Scientist: How does this nanobody sit on its target, an ATP-cone domain-containing protein from Candidatus Methanofastidiosa?

Target: MTDVIKRDGRRERFDEEKLKASILAAAREAGVMSKRGVEDLIENVSATVIAFSRGKKEVETKTLKDMILTDLDRVEKRISEAWREFDRTKQ

Starting design: QVQLVESGGGLVQAGGSLRLSCAASGFTLRKRAVAWFRRAPGKEREFVAAINDLTGRLFYTDSVKGRFTISRDHAKNTVSLQMNSLRPEDTAVYYCATQKKRSTGFYWGQGTRVTVSA

In silico complex, binder last:
Amino acid sequence: MTDVIKRDGRRERFDEEKLKASILAAAREAGVMSKRGVEDLIENVSATVIAFSRGKKEVETKTLKDMILTDLDRVEKRISEAWREFDRTKQ
Amino acid sequence: QVQLVESGGGLVQAGGSLRLSCAASGFTLRKRAVAWFRRAPGKEREFVAAINDLTGRLFYTDSVKGRFTISRDHAKNTVSLQMNSLRPEDTAVYYCATQKKRSTGFYWGQGTRVTVSA
Repeated sequence: MTDVIKRDGRRERFDEEKLKASILAAAREAGVMSKRGVEDLIENVSATVIAFSRGKKEVETKTLKDMILTDLDRVEKRISEAWREFDRTKQ
Repeated sequence: QVQLVESGGGLVQAGGSLRLSCAASGFTLRKRAVAWFRRAPGKEREFVAAINDLTGRLFYTDSVKGRFTISRDHAKNTVSLQMNSLRPEDTAVYYCATQKKRSTGFYWGQGTRVTVSA
């Protein structure tokens, strides 16, 4: 069982499906869901972070987000740009 | 039928090396994240290393950085874990795993036992 540590120090249970849904939502916002291989990319990026987190008692949200954004920047930057834009507007 | 089979485990003295292999049958490891986990006696299974085939990135838990190397052979449909400078605390059953489609779950191999003697 892994907890995520928010920027303010609060703990939440890591929700793997919520993570995958967040990446999917960013892909929909970026308008790339029809591009060949996008679903496989989202699953690949999600699975790596999920595997990394398993067996740890806690992980920082920043660490997980940085892992995801770095992967997406390498192979489909439109998704990572949409995610970063969402984060900016949550301000 | 999807199957992962680990091999290469054994008994080795501290400071020694082993190479583990994970072979996939019934599906391709191409475009999949593949990870190694280990379970030491009396402990929960923990992440060791992963390879992200789509991005080319490699990931390691802190305790194995610099000592273990994960790699993939597309022609053989395998993922390997080279383990150098082994320590007694690396003693565990090692499992490879890969993502299930449309799920957060993983397919798991049966595991291969590694024992590192002092």

Colleague: The structures and binding changes here are all computed, not measured. Numbering runs sequentially along each chain, not by an antibody scheme.

The binder lies across a mostly helical surface. Its framework residues F37 and F47, with F106 in CDR3, gather around target A51 and R54. CDR2 covers target N44, T48, M67 and D71, while CDR3 also reaches target E17, D40 and E43.

Scientist: If we introduce F106->R, should we expect the binder to improve?

Colleague: No, expect a decline. The phenylalanine rests against target I50, A51 and R54. Arginine gives up that packing and puts a positive charge near R54, which probably repels it. The starting design remains our reference, the best so far, on which each variant is built.

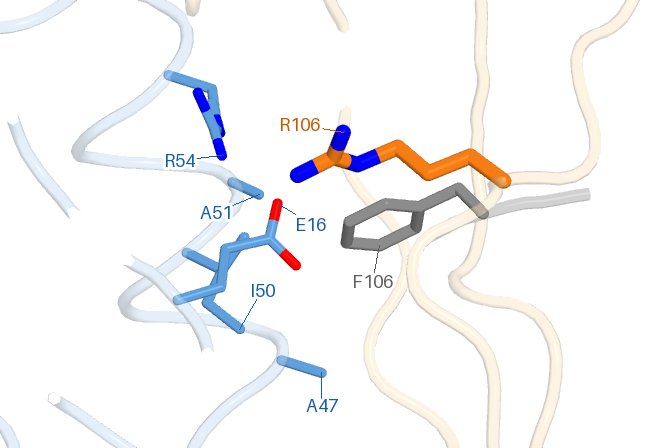
F106->R near target I50, A51 and R54, with the old side chain gray, the new one orange and target residues blue. Throughout, dashed lines are the polar contacts of just the one model drawn; the description keeps to bonds found in a majority of the models.

Scientist: What happens to affinity with Q99->H in CDR3?

Colleague: It is predicted to rise. Glutamine touches target A47, whereas histidine lies against both A47 and E43, so the flat ring may cover this stretch of helix better. H99 joins the reference.

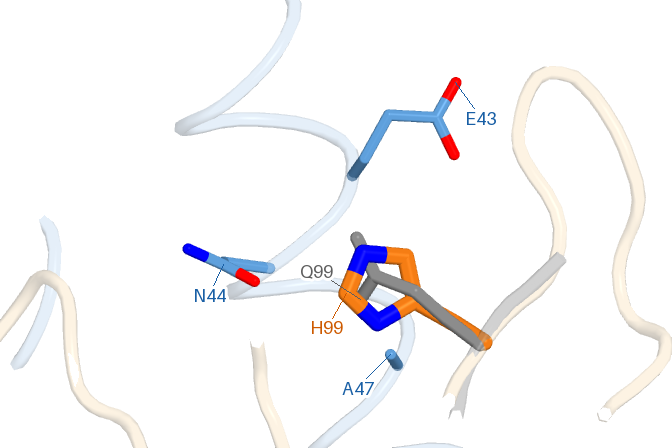
Q99->H beside target E43, N44 and A47.

Scientist: Would R102->D, in the same loop, hurt binding?

Colleague: No, it likely has no real effect, and the reference stays. Aspartate brings a negative charge near target E43, but the hydrogen bond to E43 comes from the binder's backbone and survives, which may explain the tolerance.

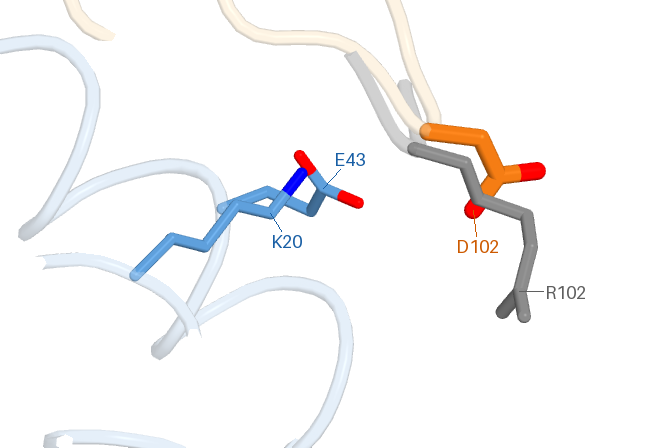
R102->D with target K20 and E43.

Scientist: Should we expect an improvement from R32->L in CDR1 together with H99->T?

Colleague: No, expect a large decline, so neither is kept. Position 32 only grazes target N44 either way. Threonine retains target A47 but loses histidine's contact with E43, and binder R102's backbone bond to E43 goes too. That points toward position 99, though the pair doesn't isolate it.

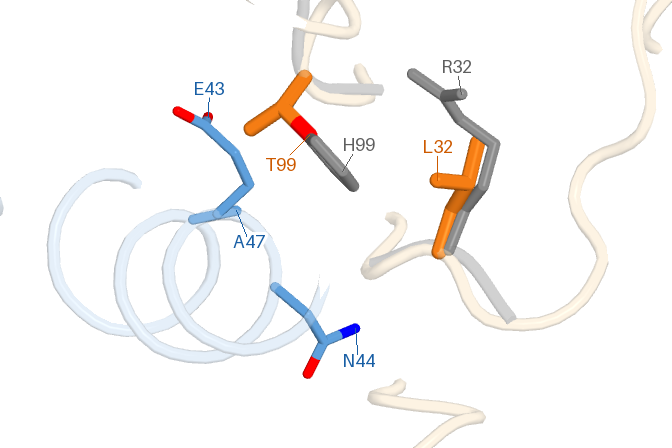
H99->T and R32->L with target E43, N44 and A47.

Scientist: How does affinity respond to L29->F in CDR1 plus K101->R in CDR3?

Colleague: Predicted affinity holds steady. Neither residue at 29 makes lasting contact with the target, and arginine preserves lysine's positive charge and its salt bridge to target D40. The reference is unchanged.

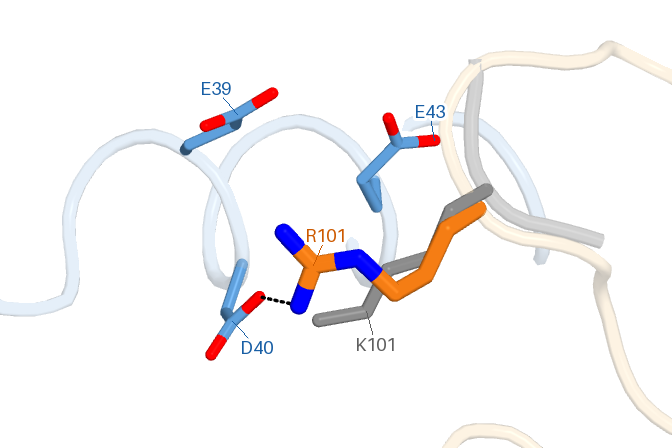
K101->R near target E39, D40 and E43.

Scientist: Would D53->G in CDR2 weaken the binder's hold?

Colleague: No, it is actually predicted to help. Aspartate has no stable contact, while glycine's backbone hydrogen-bonds to target N44. Binder A33 also settles against N44, F106 reaches target A47, and R102 pairs with target E39. Removing the side chain may let the loop sit more snugly. G53 is carried forward.

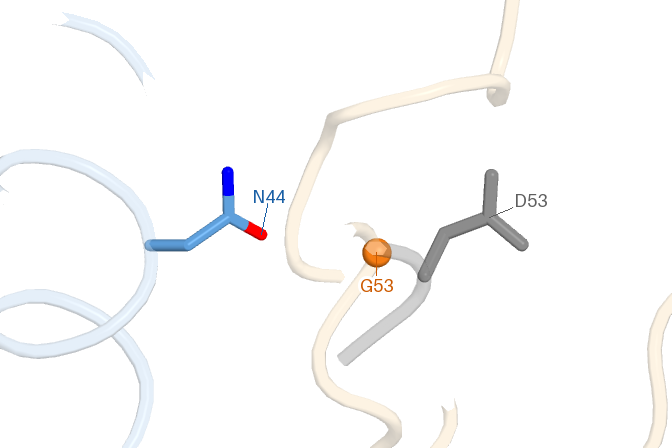
D53->G beside target N44.

Scientist: If we then introduce H99->N, should the binder improve?

Colleague: No, expect no meaningful change, so H99 stays. In this background both residues lean on target A47. Binder K31 gains a salt bridge to target D40, perhaps offsetting the packing that binder A33 and L54 lose at target N44.

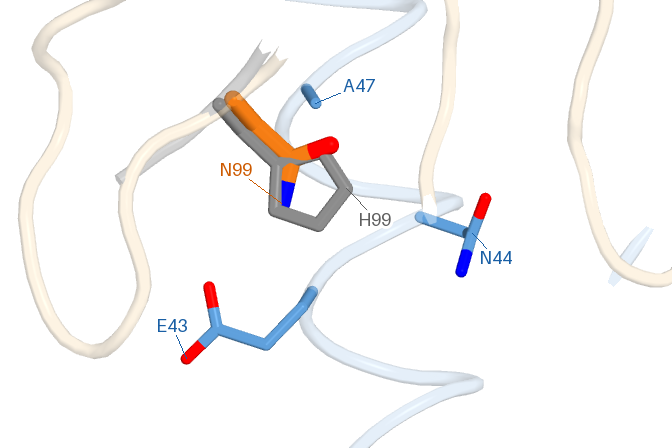
H99->N with target E43, N44 and A47.

Scientist: What does R102->N do to affinity?

Colleague: It holds steady in the prediction. Asparagine forfeits the salt bridge to target E39 but keeps the backbone bond to E43, suggesting that the bridge adds little. The reference keeps R102.

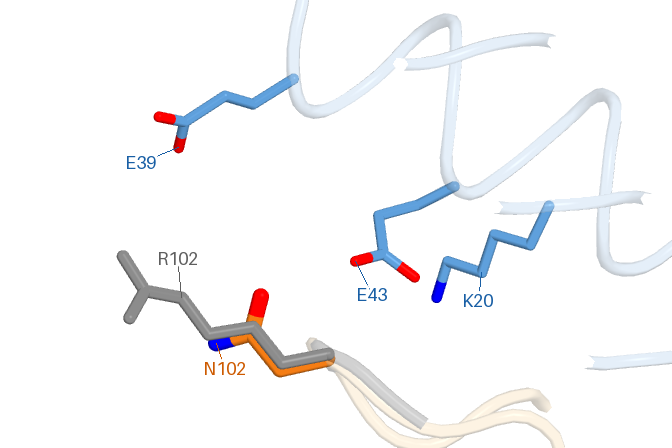
R102->N near target K20, E39 and E43.

Scientist: Would T104->Y in CDR3 hurt how the binder sticks?

Colleague: Yes, it's predicted to hurt. Threonine fits against target E16, E17 and I50, hydrogen-bonds to E17, and bonds to R54 through its backbone. Tyrosine touches E16, E17 and K20 but loses I50 and those bonds. The ring seems a poor substitute for a compact hydroxyl side chain, so T104 stays.

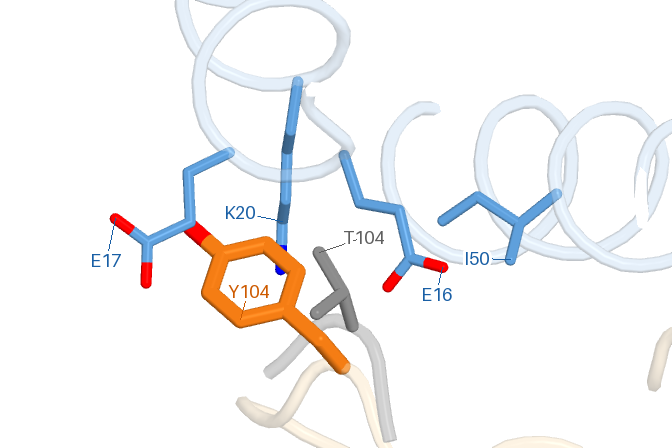
T104->Y among target E16, E17, K20 and I50.

Scientist: Should A33->F in CDR1, combined with F106->I, improve things?

Colleague: No, expect a steep decline. Alanine nestles against target N44 and bonds to it through the backbone. Phenylalanine lies on target A47, T48 and A51 instead, and binder G53 loses its N44 bond too. At 106, isoleucine keeps target R54 but lets go of A47, I50 and A51. Either substitution could be responsible, and neither is kept.

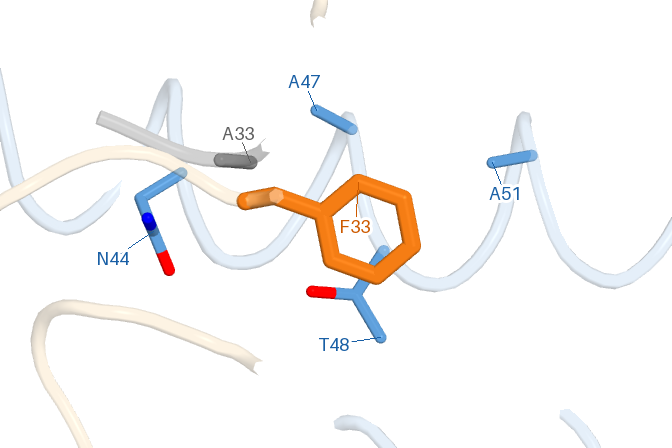
A33->F with target N44, A47, T48 and A51.

Scientist: What happens to affinity with F106->P alone?

Colleague: Predicted affinity falls sharply. The ring's packing across target A47, I50, A51 and R54 vanishes, and proline makes no sustained contact. Binder A33 also leaves target N44, so proline's constrained backbone may disturb the wider fit. F106 stays.

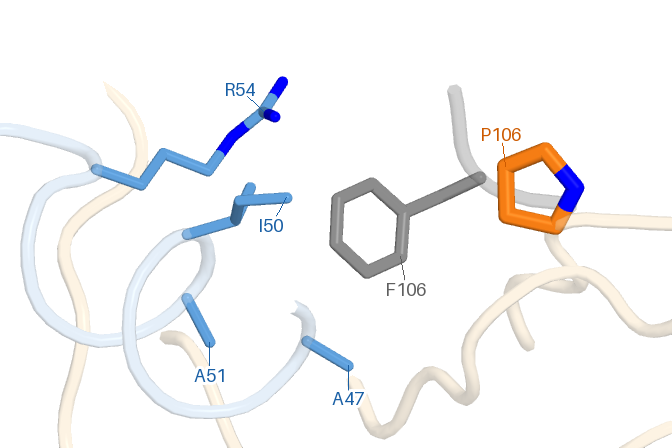
F106->P with target A47, I50, A51 and R54.

Scientist: Would I51->L and L54->I, both in CDR2, hurt binding?

Colleague: No, they are expected to help. Position 51 only brushes target T48 before and after. At 54, isoleucine keeps leucine's contacts with target D40, L41 and N44 and adds V75. Its different branching may suit that partly hydrophobic patch, although neither substitution is seen alone. Both enter the reference.

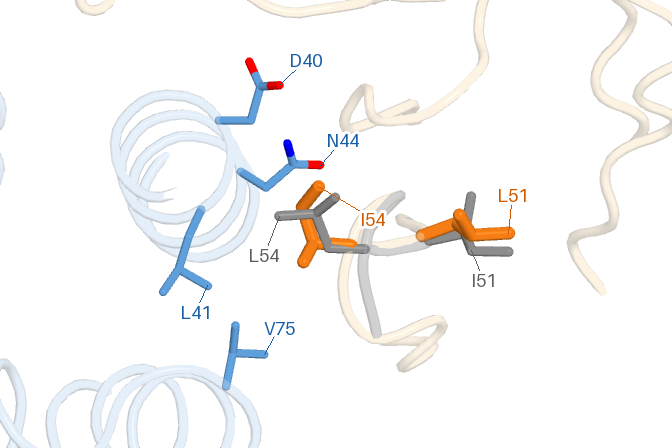
L54->I and I51->L with target D40, L41, N44 and V75.

Scientist: Should we expect a gain from L51->K with R102->K?

Colleague: No, expect about the same binding. Lysine at 51 hardly meets target T48, just like leucine, and lysine at 102 retains the backbone bond to target E43. Neither side chain appears to contribute much, and the reference stands.

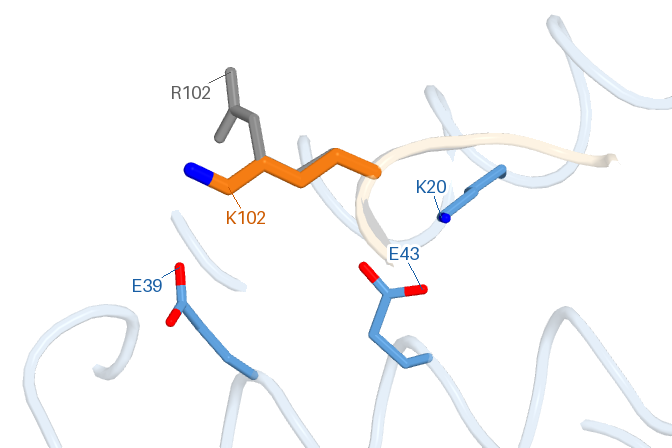
R102->K near target K20, E39 and E43.

Scientist: Where does affinity go with G53->T and T55->Y in CDR2?

Colleague: It is predicted to fall, so neither is kept. The contacts don't readily explain why. Threonine at 53 keeps the backbone bond to target N44 and adds a side-chain bond, while tyrosine at 55 keeps the bond to target D71 and adds packing against R74. Binder N52 and I54 lose packing with target N44 and D40 respectively, which may reflect crowding.

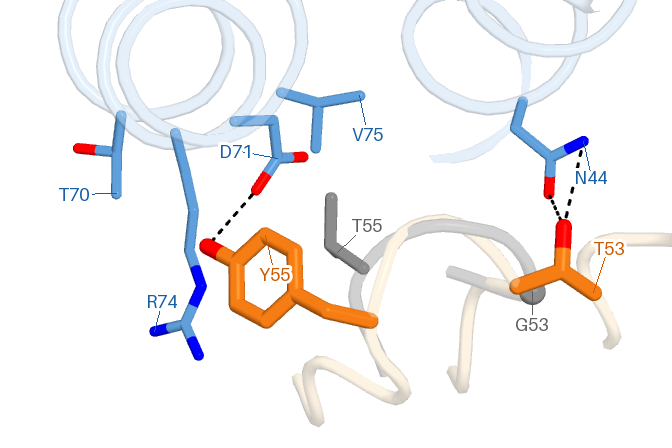
T55->Y and G53->T with target N44, D71 and R74.

Scientist: Would N52->G in CDR2 together with F106->S hurt?

Colleague: Yes, they're predicted to hurt badly. Asparagine lies against target N44 and hydrogen-bonds to D71, whereas glycine only skims N44 and T48. Serine at 106 loses all the ring's packing. That fits the other replacements of F106, but the share due to position 52 is unknown. The reference stays.

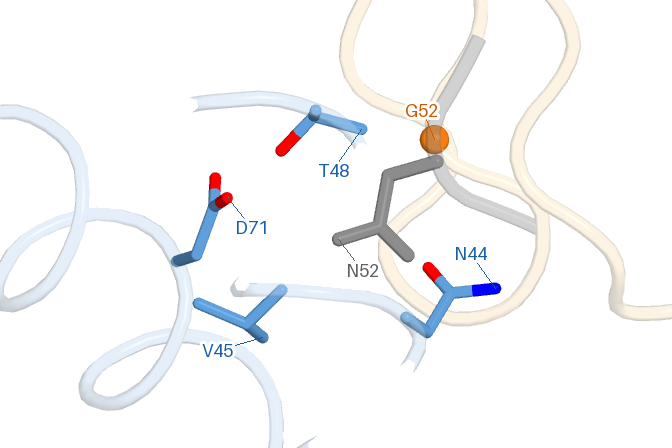
N52->G near target N44, V45, T48 and D71.

Scientist: If we introduce T104->Y into the current reference, should it improve?

Colleague: No, expect a decline again. The backbone bond to target R54 survives this time, but tyrosine still trades target I50 for K20 and loses the hydrogen bond to E17. Those shared losses are the likelier cause in both backgrounds. T104 is retained.

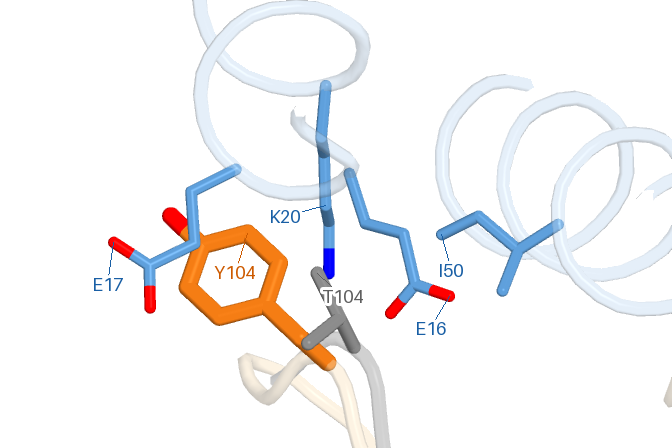
T104->Y with target E16, E17, K20 and I50.

Scientist: What happens to affinity with A35->K in CDR1 and F59->S in CDR2?

Colleague: It is predicted to drop greatly, and neither is kept. The variant can't be placed reliably on the target, so its contacts are unknown. In the reference, A35 just reaches target A51, and F59 covers target T48 and M67. A long charged side chain might not fit at 35, and serine would remove an aromatic surface, but both explanations are tentative.

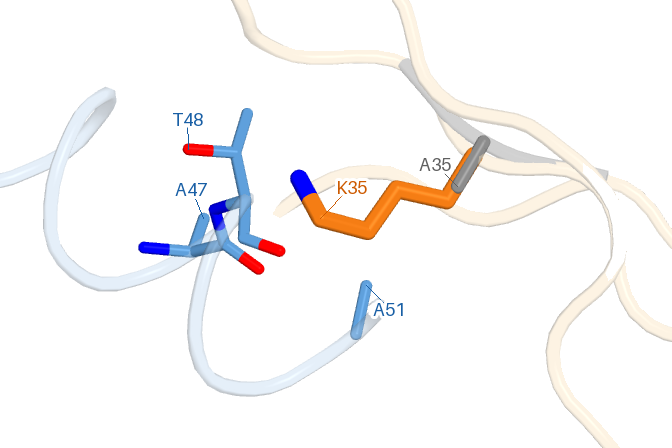
A35->K, laid onto the reference's pose, with target A47, T48 and A51.

Scientist: Which design comes out best overall?

Colleague: The one carrying I51->L, D53->G, L54->I and Q99->H. It is predicted to bind far better than the start, and its interface is modelled with confidence.

Final design: QVQLVESGGGLVQAGGSLRLSCAASGFTLRKRAVAWFRRAPGKEREFVAALNGITGRLFYTDSVKGRFTISRDHAKNTVSLQMNSLRPEDTAVYYCATHKKRSTGFYWGQGTRVTVSA

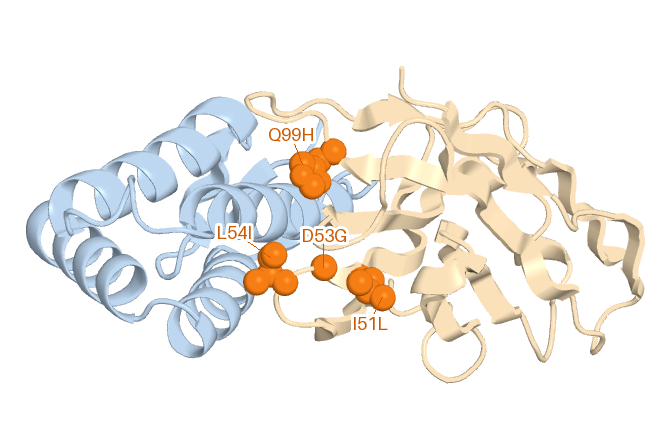
The final complex, with the target pale blue, the binder pale orange and side chains that differ from the start as orange spheres.

Scientist: So what does this target want from a binder?

Colleague: The predictions favor phenylalanine at binder position 106, over target A47, I50, A51 and R54. Every variant replacing it fares worse. Binder F37, F47 and F59 extend that aromatic surface, though none is varied alone. In CDR3, compact T104 suits target E17 and I50, and histidine at 99 beats glutamine, with asparagine doing about as well as histidine.

Around target N44, the predictions favor glycine at binder position 53, with small A33 nearby, both offering backbone hydrogen bonds. Hydrophobic I54, favored together with L51, reaches target L41 and V75. Binder N52, T55 and R57 supply polar partners for target D71, and either lysine or arginine at 101 pairs with target D40. Position 102 binds through its backbone and tolerates varied side chains.

The predictions argue against arginine or proline at 106, tyrosine at 104 and aspartate at 53. Less certainly, since the substitutions come in pairs, they also discourage added bulk at 33, 35 or 55, threonine at 53 or 99, and stripping the side chains from 52 or 59.